Designing a minibinder against a diguanylate cyclase

A tyrosine sits on the last helix of this target, with acidic side chains a turn before it and basic ones a turn after. It belongs to a diguanylate cyclase from Aliivibrio finisterrensis, and the sequence here may be just one domain of that protein.

Target sequence: MASVVAGFGMAIPNIFSTALVNYKHQVGTAGASELRLPTGKSVYSADKRNVSSWLELVDVARCDALLQCGNRQAFAEDLAHYQKRYRDSKAEWNLGVFILDVNGLKAINDQYGHDLGDELIRTSSSHISALLSENGSLYRIGGDEFALLTKGMTRKECTLLAEQLHVSQESLKFFDKEGKAYDANYSIGWSCSDNADLFKMFTIADESMYQDKREYYLHL

Starting binder, 85 residues: SVDEALRARGIDLEAAYERFEAAIPDADGAELFELIRELNSYVSGNLDDIVLEGVGEESRRLKEALFDFRERVARLIQARIDELQ

Here is the predicted structure of the unmutated complex.
Amino acid sequence: MASVVAGFGMAIPNIFSTALVNYKHQVGTAGASELRLPTGKSVYSADKRNVSSWLELVDVARCDALLQCGNRQAFAEDLAHYQKRYRDSKAEWNLGVFILDVNGLKAINDQYGHDLGDELIRTSSSHISALLSENGSLYRIGGDEFALLTKGMTRKECTLLAEQLHVSQESLKFFDKEGKAYDANYSIGWSCSDNADLFKMFTIADESMYQDKREYYLHL
Amino acid sequence: SVDEALRARGIDLEAAYERFEAAIPDADGAELFELIRELNSYVSGNLDDIVLEGVGEESRRLKEALFDFRERVARLIQARIDELQ
């Protein structure tokens, strides 16, 4: 399955995203005169413009334009990376893949405009992020689609997270600029690493999400 | 008919099925990932359009047809995934 990762343009290697988080943290904690890039290259504070340009390029390549999360390319790269580690290490990791799809985004955009649709997406993203531990990473893989990658969580822990995501949305609301409330809702599917090939985990999660979506839309 | 009602809304499931069917046989893993995403976007968008026009028995039948369509395409994609493994 290496071709899935290789098909996404000028991709940064999967382990690079972990090092990038550490690098951004170092820059954000201030005072450091020397920083280590994932390539092993060191930069000094006098070279901050070169580092800033590199961070902007990586952000465009791996980050969502609207949200503080990974994009579709980052998800594919990170999943492939951790699938490889899981295969090589056998049961060292409990890898979980969740697929979430925000219901009704096109309807909101068409009726009320893209600003309210963006608010629905921000509210959903913030809600999902608030339920994650440090073991979960969030990605926006489409206009109304999110993926969640969990590492080091057991099947029982993944099941509890899925239940929390499903139940907690019952009271989730977002608001227009005038304070009018609208209901937010998403469909959820997930898969755990005991079925751990790259496409099987993704397709099981995607199929599970579509069963949840079918339930929602057919009962409207 | 359900097909006629969908076409009146600009939804041609036969044409969409043919487009997906044509793209799948030679798709690699990256292309299959994108095809799943394109399928999901297509279905979600049309579900929302149907809901905007109202809910009820006719609406339910149109949504069922979209889910049946998605299942047909998903089976083609799954068969291709199985070939690559």

That tyrosine is the target's Y210, and the binder lays its third and fourth helices around it. Each candidate edits the baseline, meaning the best binder so far. All structures and binding outcomes here are computational estimates, and none has been measured.

Q: How does binding shift, if at all, with F to Y at position 33, D to N at 48, D to A at 49 and L to N at 52?

A: The prediction shifts sharply downward, and the binder docks differently. In the baseline, F33 lies against target R72, F75 and F202, while D48, D49 and L52 hold the stretch from target G104 to Q111. Now Y33 meets target P13 and F16, and the other edited residues settle around target R122 to S129. Removing both acids near target K106 plausibly loosens the original site.

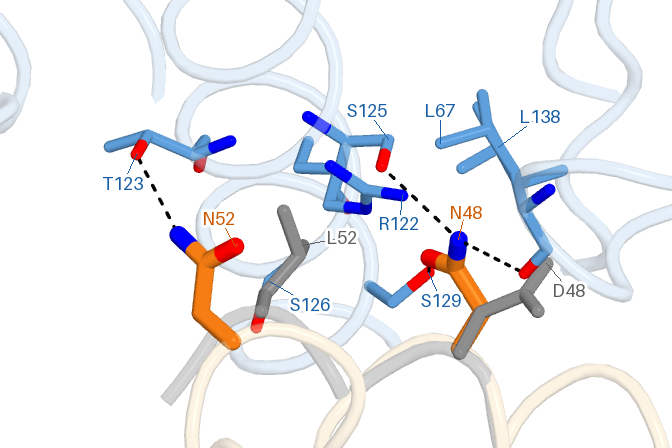
D to N at 48 and L to N at 52 near target T123, S125 and S129, with the old binder laid onto the new pose (old side chains gray, new orange, target residues blue). Dashes in these pictures mark polar contacts in a single prediction; the discussion ignores those that don't recur across predictions.

Q: What happens if we go with I to N at position 36, D to E at 49, V to M at 51 and R to Y at 70?

A: Predicted binding gets weaker. E49 and M51 keep their predecessors' partners. N36 trades packing on target F202 for a hydrogen bond to target D206. Y70 also hydrogen-bonds there, but gives up arginine's salt bridges to target D206 and E207. Either trade could contribute.

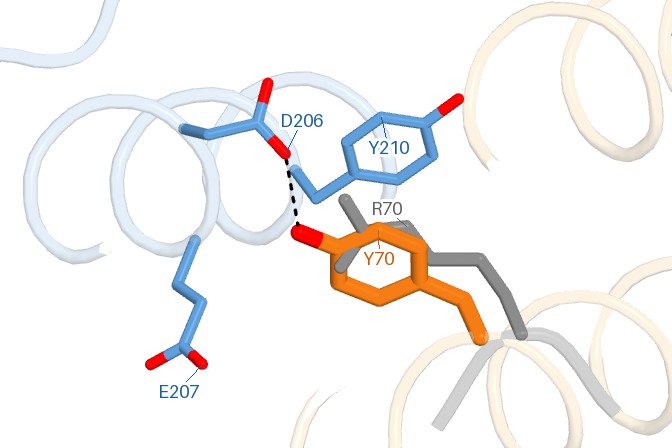
R to Y at 70 beside target D206, E207 and Y210.

Q: Might R to W at position 37, V to W at 55, R to L at 60 and F to L at 67 make binding poorer?

A: Yes, far poorer binding is expected, and no reliable complex emerges. The baseline's R37 pairs with target E145, V55 rests on target L220, R60 on target L218, and F67 spans target Y210 to L218. Shrinking that ring or adding bulky tryptophans could spoil the fit.

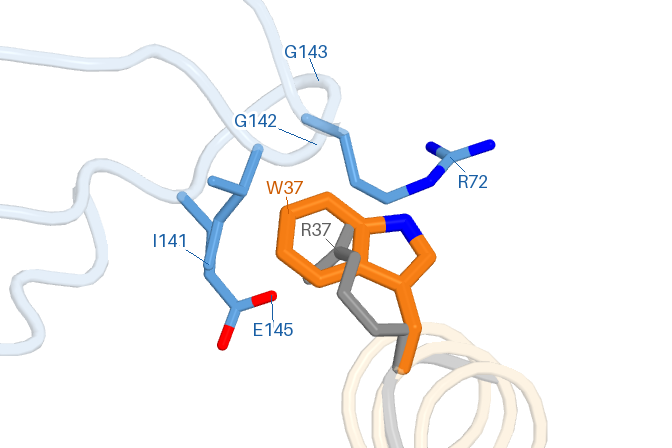
R to W at 37 near target R72, I141 and E145, with the variant laid onto the earlier pose.

Q: What happens when the binder carries only R to Y at position 37?

A: Binding probably stays level. This helix 3 arginine has a salt bridge to target E145 but sits near the like charge of target R72. Tyrosine sheds both and packs against target R72, I141 and G142, so the charge appears dispensable.

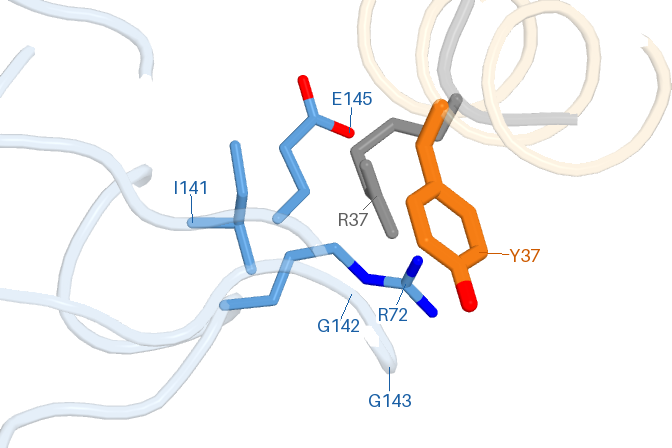
R to Y at 37 among target R72, I141, G142 and E145.

Q: Does R to K at position 60 improve the fit to the target?

A: Yes, modelled binding improves, and K60 enters the baseline. On helix 4, arginine leans on target L218, whereas lysine only grazes it. The contacts do not explain the gain.

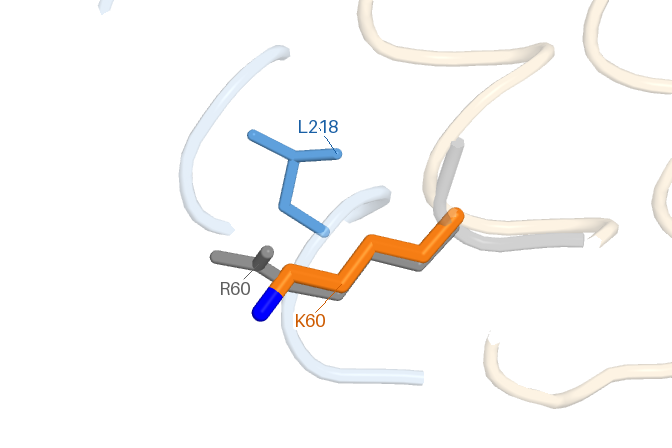
R to K at 60 next to target L218.

Q: Which way does binding move, if at all, with I to T at position 36, V to I at 55 and A to M at 74?

A: It moves upward in the prediction, and all three edits carry forward. M74 on helix 4 packs against target E207, which alanine hardly reaches. I55 keeps the loop on target L220, while T36 leaves target F202 and brushes D206. Binder R70 loses its bridge to target D206. Methionine's reach may help, but no edit is tested alone.

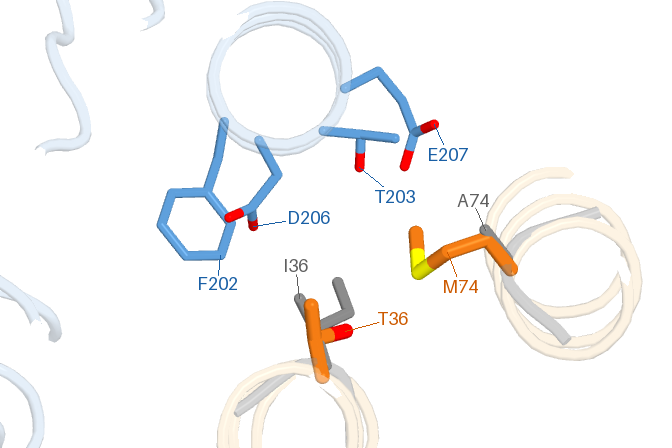
I to T at 36 and A to M at 74 near target F202, T203, D206 and E207.

Q: What if we go with E to D at position 34, R to V at 37 and I to T at 55?

A: Predicted binding is roughly unchanged, so the baseline stands. D34 keeps the salt bridge to target R72, and T55 still touches target L220. V37 packs on target R72 and I141 but drops the bridges R37 now makes to target E145 and D206. Binder R70 regains D206, perhaps compensating.

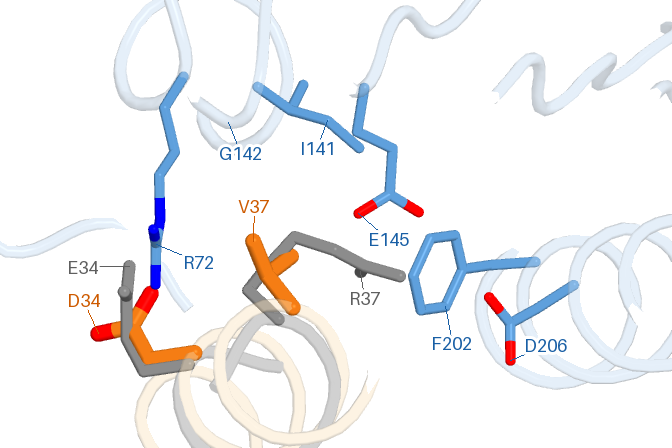
R to V at 37 and E to D at 34 near target R72, I141, E145 and D206.

Q: Might E to D at position 34, by itself, weaken binding?

A: No, binding should be similar. The shorter acid on helix 3 loses some packing on target R72 but preserves the salt bridge, suggesting that either length serves.

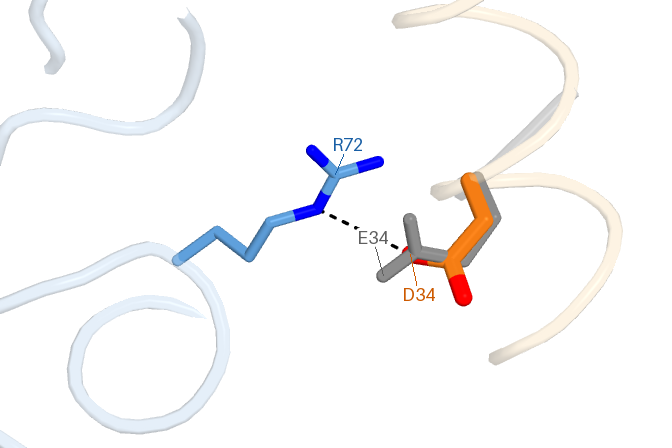
E to D at 34 facing target R72.

Q: What happens when the binder carries A to R at position 5, R to V at 37, L to Q at 52 and K to M at 63?

A: Binding probably holds level, and nothing is kept. Position 5 is off the interface, and V37 again gives up arginine's salt bridges. Q52 swaps packing on target Q111 for a hydrogen bond to target D110. M63 loses lysine's bond to the backbone of target Y217 but packs on both Y217 and L218. Gains and losses may cancel.

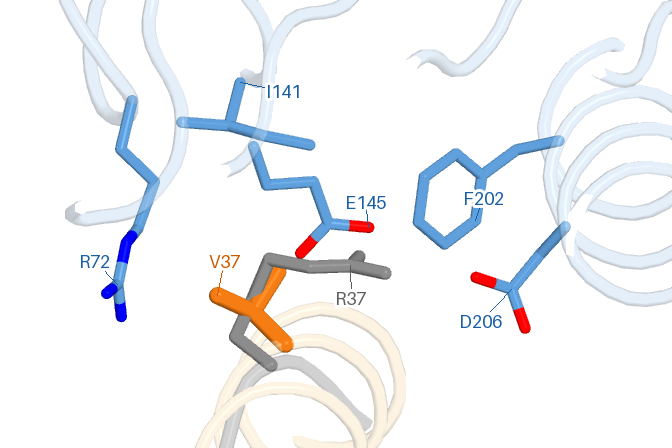
R to V at 37 beside target R72, I141 and E145.

Q: Do F to Q at position 33, K to G at 60 and R to V at 70 improve complementarity?

A: No, modelled binding worsens greatly. F33 nestles among target R72, F75, I141 and F202, whereas polar Q33 retains only F202. V70 still meets target Y210 but cannot pair with E207. G60 remains marginal to the interface, though glycine can destabilize a helix. The lost aromatic packing is a likely contributor.

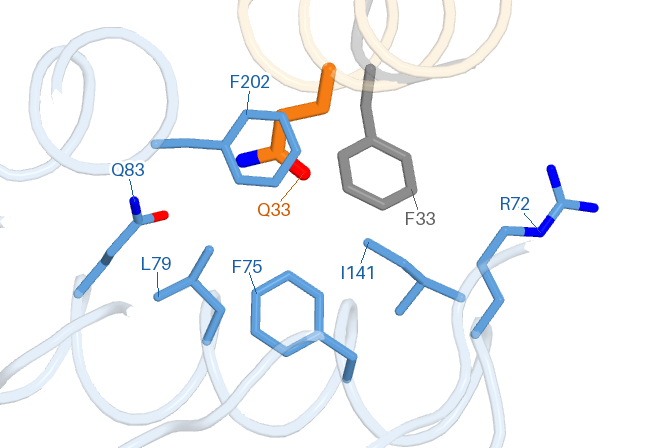
F to Q at 33 near target R72, F75, I141 and F202.

Q: How does binding respond to S to Y at position 44, R to F at 70 and Q to H at 78?

A: The prediction drops steeply, with no dependable docking arrangement. In the baseline, little S44 sits just within reach of target D101, D144, Y210 and K213, and Q78 skims target T203. Tyrosine may be too big at 44, and F70 offers no polar partner for the target's acids.

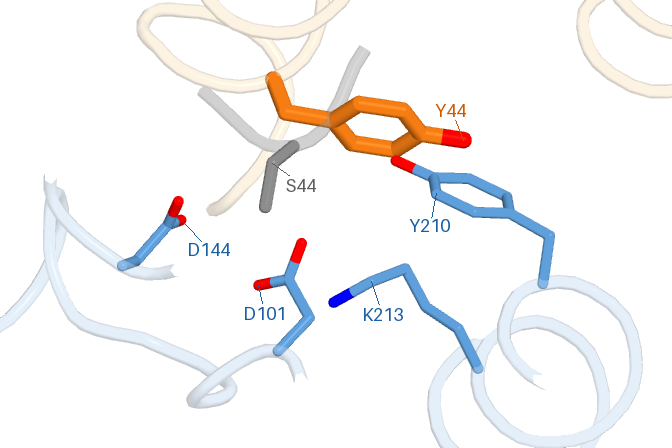
S to Y at 44 among target D101, D144, Y210 and K213, with the variant laid onto the earlier pose.

Q: What happens if we choose I to L at position 55?

A: Nothing much changes in the prediction. Both hydrophobic side chains rest on target L220, and although binder F67 slips off target L218, this loop position seems tolerant.

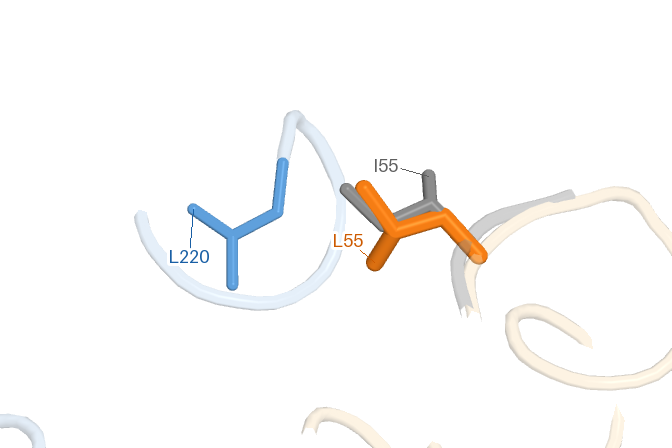
I to L at 55 against target L220.

Q: Might binding be poorer with E to D at position 34, L to Q at 47, F to H at 67 and Q to E at 85?

A: Yes, much poorer binding is expected. D34 is neutral alone, and Q47 stays on target Y217. H67 hydrogen-bonds to target Y210 and R214 but loses phenylalanine's packing on K213, Y217 and L218. E85 gains a bridge to target K200 while turning a hydrogen bond with target D197 into a like-charge encounter. Binder N40 also lets go of target E145 and Y210. The new polar bonds seem a poor substitute.

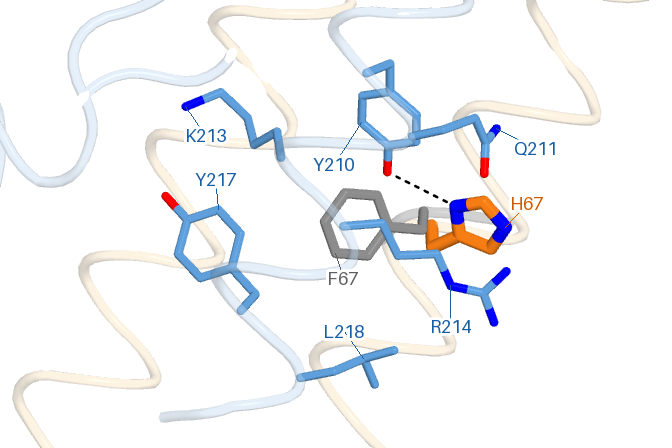
F to H at 67 beside target Y210, R214 and Y217.

Q: What happens when the binder carries L to M at position 52, K to S at 63, F to Y at 67 and I to T at 81?

A: Binding probably deteriorates badly. S63 loses target Y217, and Y67 keeps only target Y210 and R214. M52 holds target A107 but not Q111, while T81 picks up target F199. Thinner coverage of Y217 and L218 is a plausible cause.

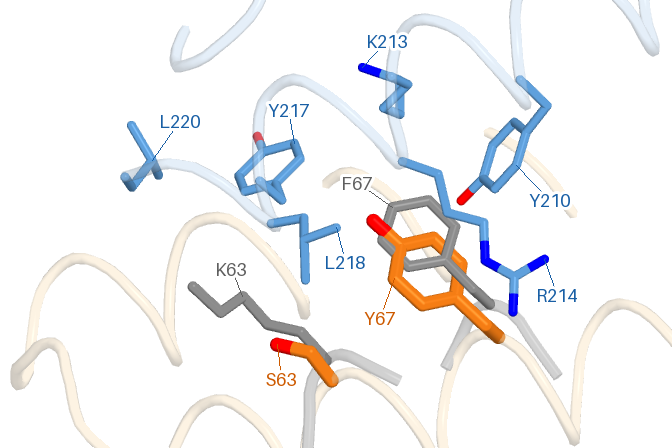
F to Y at 67 and K to S at 63 near target Y210, R214, Y217 and L218.

Q: Do E to D at position 34, R to V at 37, K to M at 63 and R to H at 70 improve the fit?

A: Yes, predicted binding improves, and all four are kept. D34 pairs with target R72, V37 packs on target R72 and I141, and M63 covers target Y217 and L218. H70 stays on target Y210, exchanging arginine's bridge to E207 for a hydrogen bond to D206. The other three edits appear in level candidates, which points to H70 or the combination. Y70 makes a similar bond in a weaker candidate, so that bond alone is no explanation.

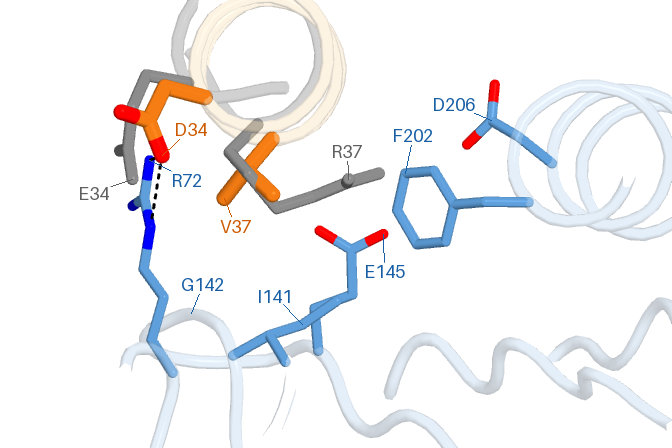
R to V at 37 and E to D at 34 near target R72, I141 and E145.

This candidate is the best overall, with a confidently modelled interface and far better predicted binding than the start. Its new residues are D34, T36, V37, I55, K60, M63, H70 and M74.

Final binder: SVDEALRARGIDLEAAYERFEAAIPDADGAELFDLTVELNSYVSGNLDDIVLEGIGEESKRLMEALFDFHERVMRLIQARIDELQ

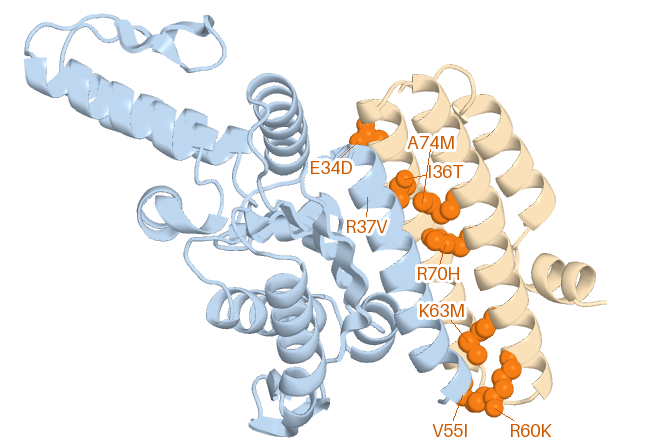
The final complex, target pale blue and binder pale orange, with side chains that differ from the start as orange spheres.

The predictions favor phenylalanine at binder positions 33 and 67, one against target F75 and F202, the other along target Y210 to Y217. Every candidate replacing either fares far worse, though always with other edits present. Binder L47, V51, I55 and M63 supply hydrophobic cover around target Y217, L218 and L220.

For polar contacts, the models favor an acid at binder position 34 for target R72, D48 and D49 beside target K106, and N40 bonding to target E145 and D206. Position 70 does best with histidine in the final combination, lysine beats arginine at 60, and position 37 needs no charge. On the evidence of combined edits, avoid bulk at 44, purely nonpolar residues at 70, a very short side chain at 63, and stripping the acids from 48 and 49.